User: The target is the head completion nuclease of Synechococcus phage S-BM3.

Target sequence: MVWCDKNVGVLEWGSEEIVIPYISPVDSRRHRYFPDFYIKVKNKLGKIDKYIIEIKPKYQVKGPKPGKRKTKTYINEVKTYAVNQAKWKAAEEYCLDRRWKFKILTETELGV

Starting binder: MSKAKRRKVLRALIIGYIIAERSVENGESPREAARKMRSVLRKSGFSKKEKRILMRKFLRMLRMIEREYRAKQ

This is the structural model for those sequences.
Amino acid sequence: MVWCDKNVGVLEWGSEEIVIPYISPVDSRRHRYFPDFYIKVKNKLGKIDKYIIEIKPKYQVKGPKPGKRKTKTYINEVKTYAVNQAKWKAAEEYCLDRRWKFKILTETELGV
Amino acid sequence: MSKAKRRKVLRALIIGYIIAERSVENGESPREAARKMRSVLRKSGFSKKEKRILMRKFLRMLRMIEREYRAKQ
């Protein structure tokens, strides 16, 4: 865990397991989403800001293009996208209720 | 590169993004933002070469976020 000095703020990886329930659009059942990263940041006033971070490739965030050819591969991509959208909506609401921040970071944001 | 090293690098990039975003939102200078990232990397155990690469990536992130912030008004 890395702590910054007073001028930078304080960053710490959260150890708590975060579990976010959502309804899957595939089976209409309750599922559990476990975010990739949870970060605590102490600001200069001593308040702790909390982030839930999801790492995804950009093509999964943008989703499959609309098309008239419904291959098995395309249908699976649409299902995966729909599930991810449900997870991320639930994560956004979870964070808003707690005044936490939800961020989806792709290779664009991370420069990779 | 090992799985442990890849995860350590990923964590550093995520930390960099959070520092950059918060610095822009708070009106901090690029110099202040860079000082914060340098402090994180100094404590990290990365090699000198790795720190240089990560700092370059951080500065790119910072410029990107600054542009996006200005576009929003």

Every structure and effect here is computed from a model of the complex, not measured.

What do Arg11Leu, Ile14Ser and Asn26Glu do together in the binder's first helix?

Expert: They are predicted to strengthen binding, and this mutant becomes the baseline. Arg11 rested against the target's Trp13, whereas leucine also reaches Phe37 and Ile39, plausibly a better match for that hydrophobic patch. Ser14 only grazes the surface that isoleucine covered, and Glu26 brushes the target's Asn43. The binder's Arg7 gains hydrogen bonds to the target's Ser15 and Asp36 backbone, plus a salt bridge with Asp36. No single mutation can be given the credit.

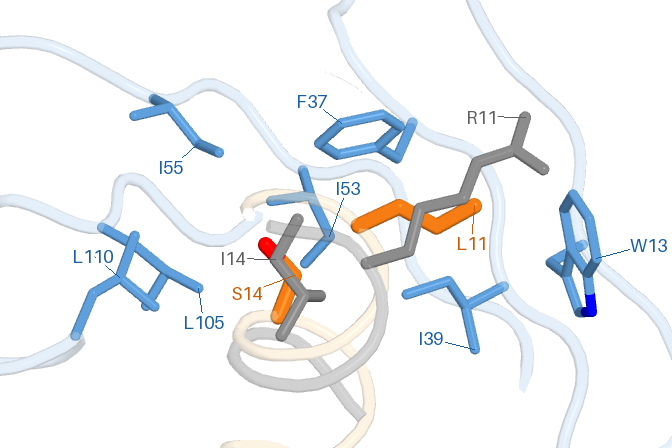
Ile14Ser and Arg11Leu, with old side chains gray, new ones orange, and target residues including Trp13, Phe37 and Ile39 blue. These views use one predicted model apiece and draw its polar contacts as dashes; the discussion ignores those that don't recur across predictions.

User: What about Leu13Ile in the same helix?

Expert: Predicted affinity is lower, so leucine stays. Both isomers lie against the target's Leu110. The binder's Lys57 loses a hydrogen bond to the target's Gly111 backbone, while binder Lys43 gains a salt bridge with target Asp5. These contacts do not clearly explain the drop.

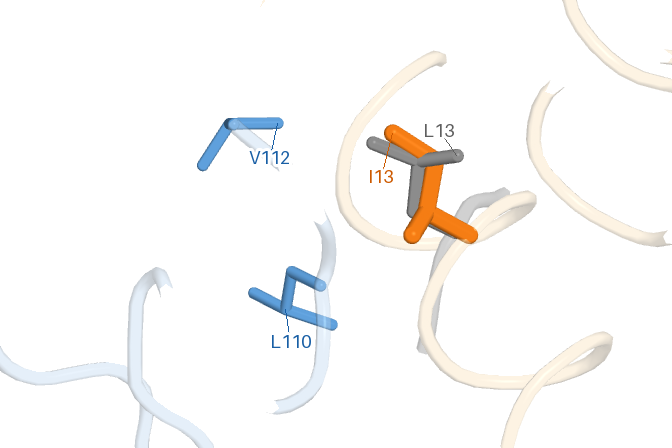
Leu13Ile beside the target's Leu110 and Val112.

User: And Met64Gln, in the third helix?

Expert: Computed binding is about the same, and the baseline stands. Methionine leans on the target's Glu109, while the more polar glutamine finds no lasting partner, suggesting that this contact contributes little.

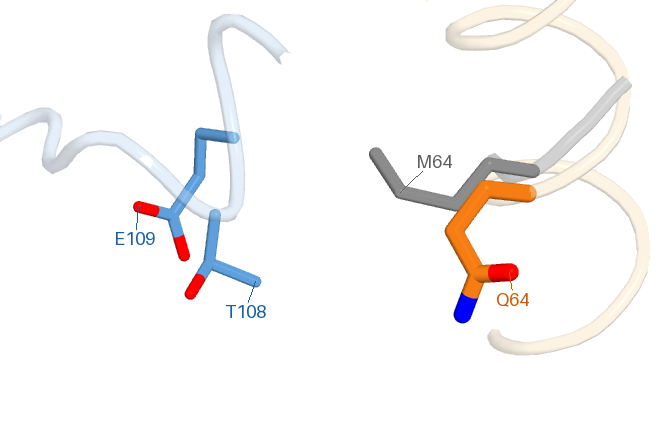
Met64Gln near the target's Thr108 and Glu109.

User: How does the mutant with Leu10Ala, Leu11Val and Glu26Asp fare?

Expert: Computed binding goes down sharply, and the mutant is dropped. Leu10 covered the target's Phe37 and Ile55, but alanine only skims Ile55. Val11 keeps the target's Trp13 and Phe37 but misses Ile39, and Asp26 meets the target's Lys44. The binder's Arg7 also loses its salt bridge and its contact with Phe37. Shorter side chains probably leave the hydrophobic patch poorly covered, though the three effects cannot be separated.

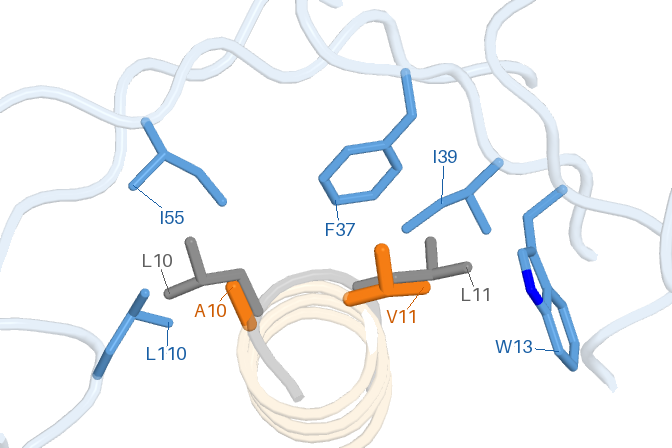
Leu11Val and Leu10Ala with the target's Trp13, Phe37, Ile39 and Ile55.

User: What happens with Tyr17Phe, Lys43Arg and Glu68Arg, one in each helix?

Expert: Predicted affinity hardly moves, so none is kept. Phe17 sits against the target's Leu105 and Glu109 as tyrosine did, and position 43 has no stable contact either way. Arg68 adds a salt bridge to the target's Glu109, without net benefit.

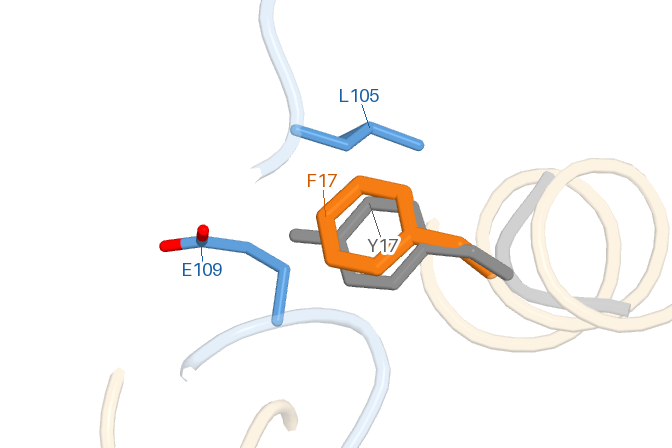
Tyr17Phe beside the target's Leu105 and Glu109.

User: What about Leu11Phe, Leu13Val and Ile15Glu?

Expert: This combination is predicted to weaken binding greatly and is discarded. Phe11 and Val13 keep the leucines' partners. Ile15 touched the target's Val10 and Ile39, but glutamate retains only Ile39, and the binder's Met61 leaves the target's Leu110. Placing a charge against hydrophobic residues is a likely cost, although Ile15Glu is not isolated here.

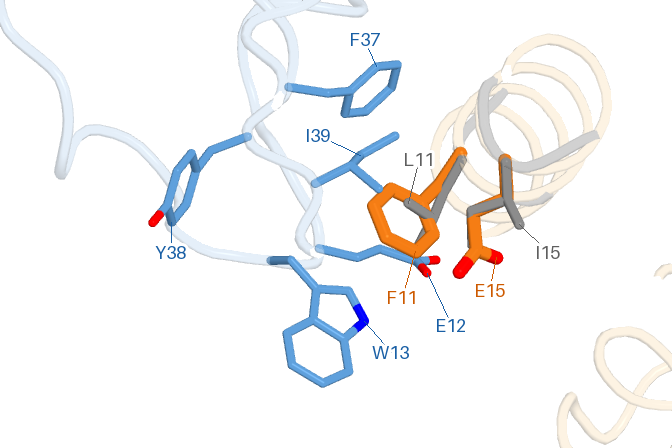
Leu11Phe and Ile15Glu near the target's Trp13, Phe37 and Ile39, with the old binder laid onto the new pose.

User: And Arg7Lys, Tyr17His and Ile18Val?

Expert: Computed binding stays roughly level, leaving the baseline in place. Lys7 retains the target's Ser15 and Phe37 and forms its salt bridge with Glu16 instead of Asp36. His17 keeps tyrosine's partners. The smaller Val18 still meets the target's Tyr51 but loses Ile39 and Ile53. Enough of each role apparently survives.

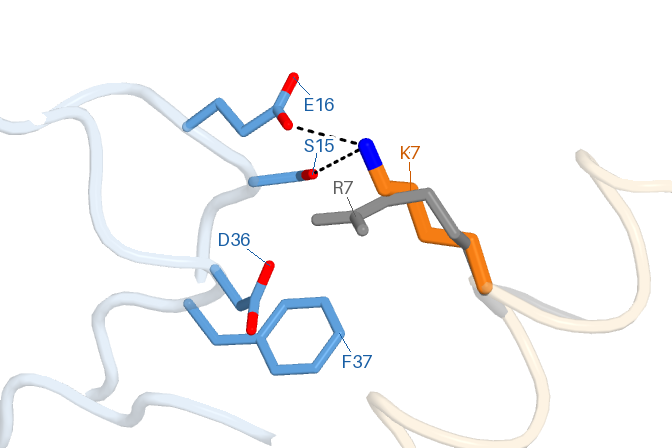
Arg7Lys with the target's Ser15, Glu16, Asp36 and Phe37.

User: What does Leu13Tyr do alone?

Expert: It is predicted to weaken binding and is not kept. Tyrosine maintains the contact with the target's Leu110 and adds Val112, so lost contacts are not the explanation. Since isoleucine also fares worse, leucine's particular shape may suit this position.

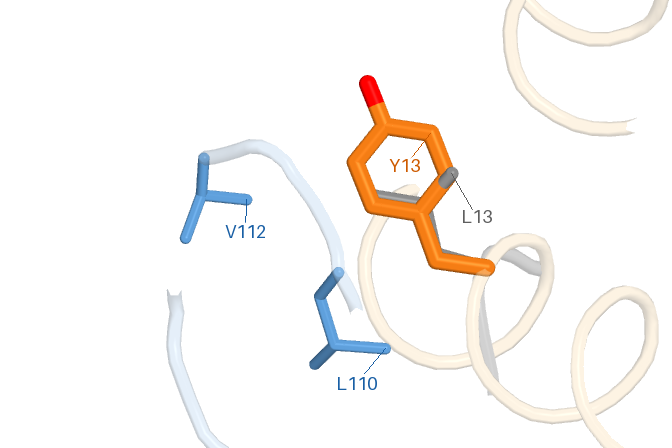
Leu13Tyr beside the target's Leu110 and Val112.

User: How about Leu11Phe, Ser14Ile and Met61Val?

Expert: Predicted affinity is lower, so the baseline holds. Ile14 restores hydrophobic contacts with the target's Phe37, Ile53, Ile55 and Leu105. Phe11, however, leaves the target's Phe37 and picks up Met1 and Trp3, while Val61 only brushes the target's Leu110. The binder's Arg7 also loses its links to the target's Asp36. Two enlarged side chains may shift how the first helix sits, but the shortened residue 61 could matter too.

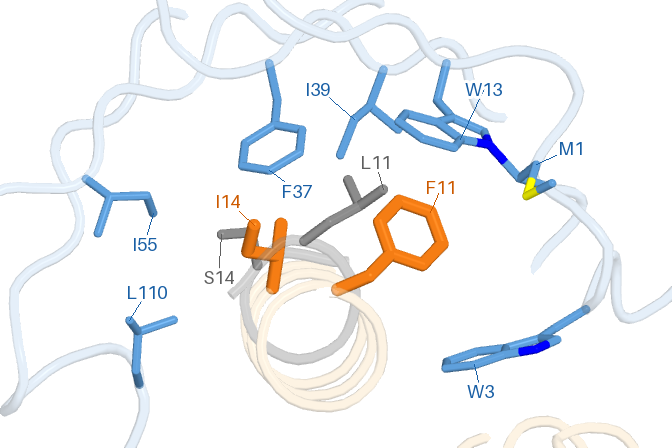
Ser14Ile and Leu11Phe with the target's Met1, Trp3, Trp13, Phe37 and Ile55.

User: What about Lys36Leu, in the second helix?

Expert: There is little change in computed binding, and lysine stays. Leucine reaches the target's Gly9, where lysine had no regular partner, and the binder's Glu32 pairs with the target's Lys44. Lost contacts with the target's Leu110 and Gly111 may offset these gains.

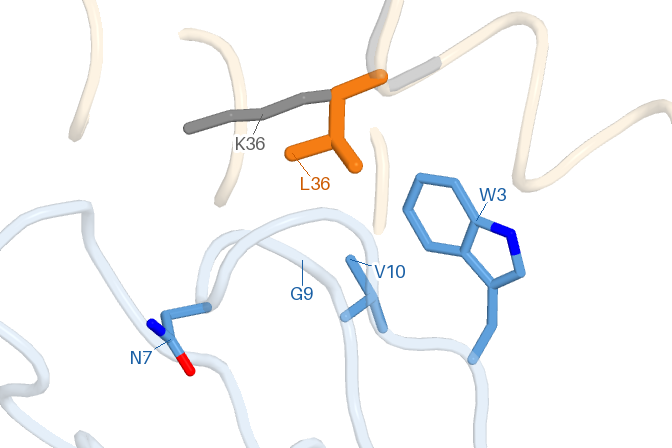
Lys36Leu near the target's Asn7, Gly9 and Val10.

User: And Arg7Tyr, Leu13Asn and Glu26Gly?

Expert: Computed binding goes down, and the mutant is set aside. Tyr7 preserves arginine's hydrogen bonds but cannot form the salt bridge with the target's Asp36. Asn13 scarcely reaches the target's Leu110, and Gly26 has no lasting contact. Position 13 is a plausible contributor given its single mutants, though any of the three could be responsible.

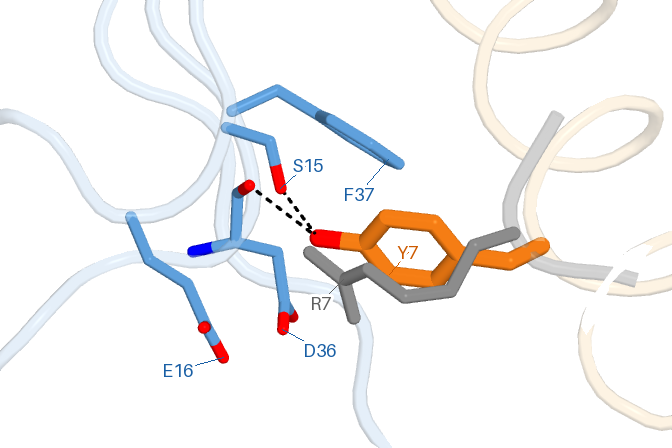
Arg7Tyr with the target's Ser15, Glu16, Asp36 and Phe37.

User: What does Ser44Met do in the second helix?

Expert: Predicted affinity is higher, making this the new baseline. Serine had no stable target contact, whereas methionine reaches the target's Trp13, and the binder's Val40 and Lys43 join it there. The long nonpolar side chain probably helps the second helix enclose that ring. The gain comes even though the binder's Leu10, Leu13 and Ile18 lose the target's Ile55, Leu110 and Ile39, respectively; Ile18 picks up the target's Lys103.

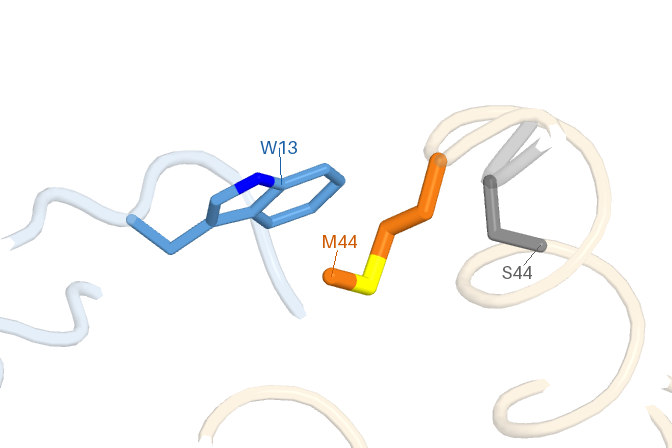
Ser44Met beside the target's Trp13.

User: How do Arg7His, Glu21Arg and Met64Arg compare with that baseline?

Expert: Predicted affinity is similar, and they are not carried forward. His7 keeps the target's Ser15 and Phe37 but loses Asp36 and Glu16. Reversing the charge at position 21 removes a salt bridge with the target's Lys103. Arg64 adds hydrogen bonds to the target's backbone at Thr108 and Glu109, which may compensate.

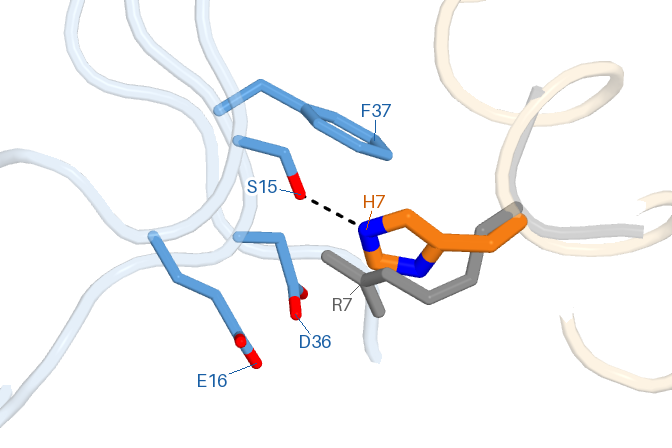
Arg7His with the target's Ser15, Glu16, Asp36 and Phe37.

User: What about Tyr17Phe by itself?

Expert: Computed binding is essentially unchanged, so tyrosine remains. Either ring lies against the target's Leu105 and Glu109, suggesting that the hydroxyl is dispensable.

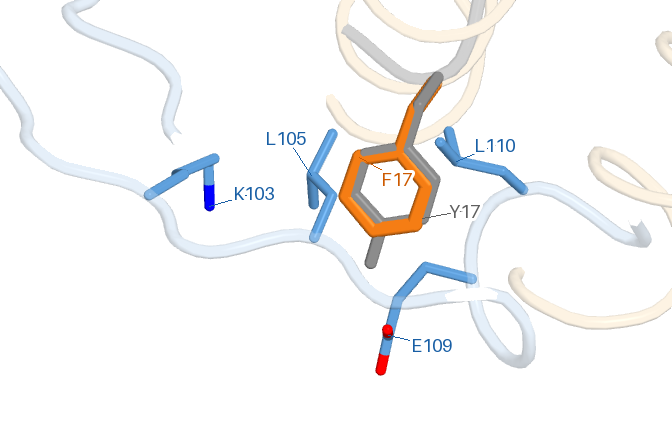
Tyr17Phe with the target's Lys103, Leu105, Glu109 and Leu110.

User: And its neighbour, Ile18Tyr?

Expert: Predicted affinity is much lower, and isoleucine stays. Tyrosine keeps the target's Tyr51 but trades Lys103 for Val10 and Val41. Meanwhile the binder's Arg22 loses its contact with the target's Val41 and its salt bridge with Asp49. The bulky ring probably crowds Arg22 out, which fits the smaller valine being tolerated in an earlier combination.

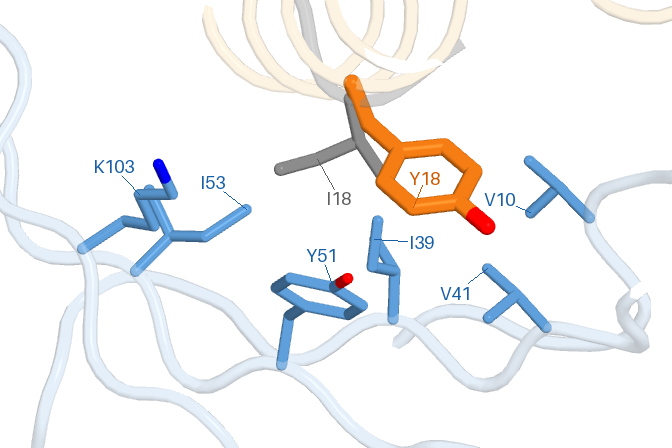
Ile18Tyr among the target's Val10, Val41, Tyr51 and Lys103.

User: What does Glu32Ala do?

Expert: It leaves computed binding about where it was and is not adopted. Neither side chain at this second-helix position contacts the target consistently, so removing the charge appears to cost little.

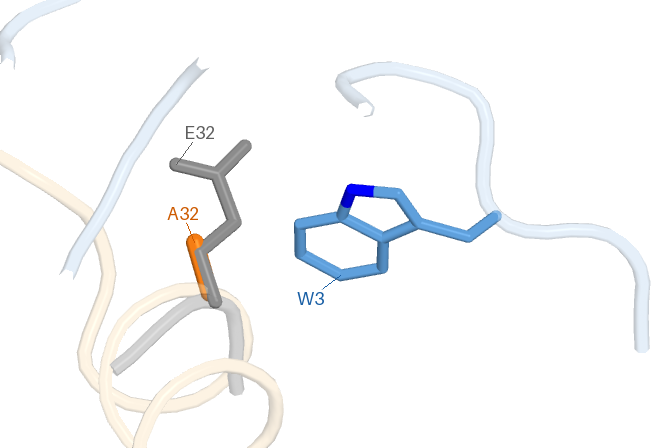
Glu32Ala with the target's Trp3.

User: How about Met64Tyr?

Expert: Predicted affinity holds steady, and methionine is retained. Tyrosine gives up the target's Glu109 and merely grazes Thr108. As with glutamine, losing that contact seems unimportant.

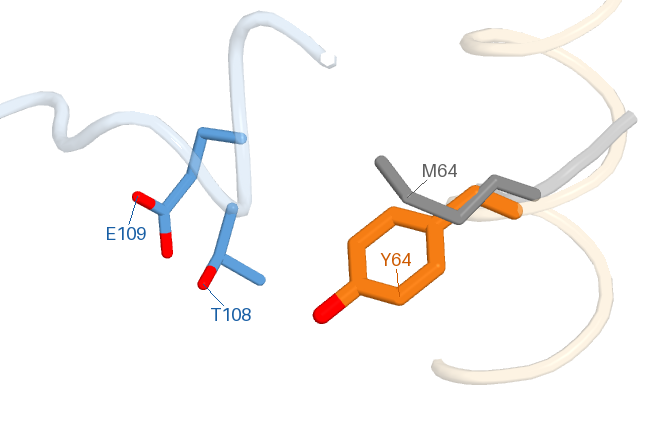
Met64Tyr near the target's Thr108 and Glu109.

User: And Met61Ile, also in the third helix?

Expert: No clear change in binding is predicted, so the baseline stands. Isoleucine meets the target's Leu110 as methionine does, apparently filling the same hydrophobic role. Other contacts shift, including a new salt bridge from the binder's Arg6 to the target's Glu107, without net gain.

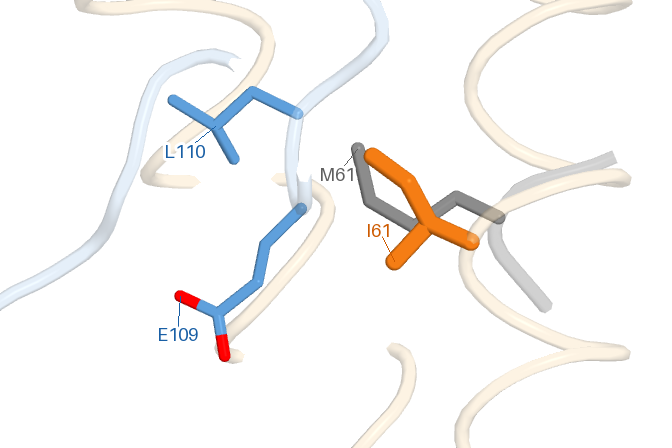
Met61Ile beside the target's Glu109 and Leu110.

User: What happens with Lys36Arg, Lys43Glu and Lys57Pro?

Expert: Computed binding is much the same, and none is kept. Residue 36 leaves the target's Gly9 and approaches its like-charged Lys44. Residue 43 switches from the target's Trp13 to Val2. Pro57 rests on the target's Gly111, which lysine only skimmed. Proline often disrupts helices, but this combination shows no net penalty.

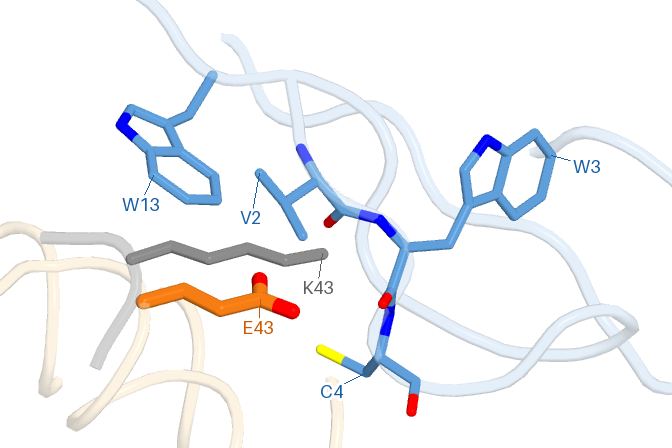
Lys43Glu near the target's Val2, Trp3, Cys4 and Trp13.

User: Which design is best overall?

Expert: The baseline carrying Arg11Leu, Ile14Ser, Asn26Glu and Ser44Met, whose predicted affinity is higher than the starting binder's.

Final sequence: MSKAKRRKVLLALSIGYIIAERSVEEGESPREAARKMRSVLRKMGFSKKEKRILMRKFLRMLRMIEREYRAKQ

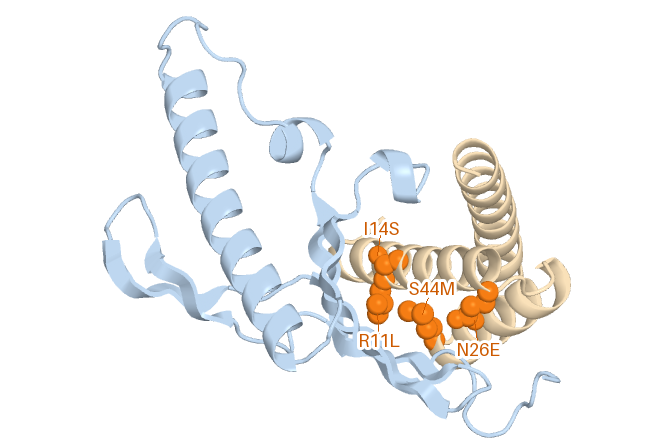
The final complex, with the target pale blue, the binder pale orange and side chains that differ from the start as orange spheres.

User: What does this target want from a binder?

Expert: The predictions favor aliphatic side chains over the target's Val10, Trp13, Phe37 and Ile39. The binder's first helix supplies Leu10, Leu11, Ile15 and Ile19, and its second adds Val40 and Met44, the latter being the only improvement traced to a single mutation. Nearby, they favor a ring at binder position 17 against the target's Leu105, a modest hydrophobic residue at 18 against the target's Tyr51, and methionine or isoleucine at 61 against the target's Leu110.

Polar contacts flank this core. The binder's Arg7 engages the target's Ser15 and Asp36, though lysine and histidine are tolerated in combinations. The binder's Glu21 and Arg22 pair with the target's Lys103 and Asp49, respectively. Binder positions 32, 36 and 64 appear permissive.

The predictions disfavor replacing the binder's Leu13 or putting a bulky ring at 18. Less certainly, because these mutations come in groups, they also argue against shrinking residues 10 and 11, placing phenylalanine at 11 or introducing a negative charge at 15.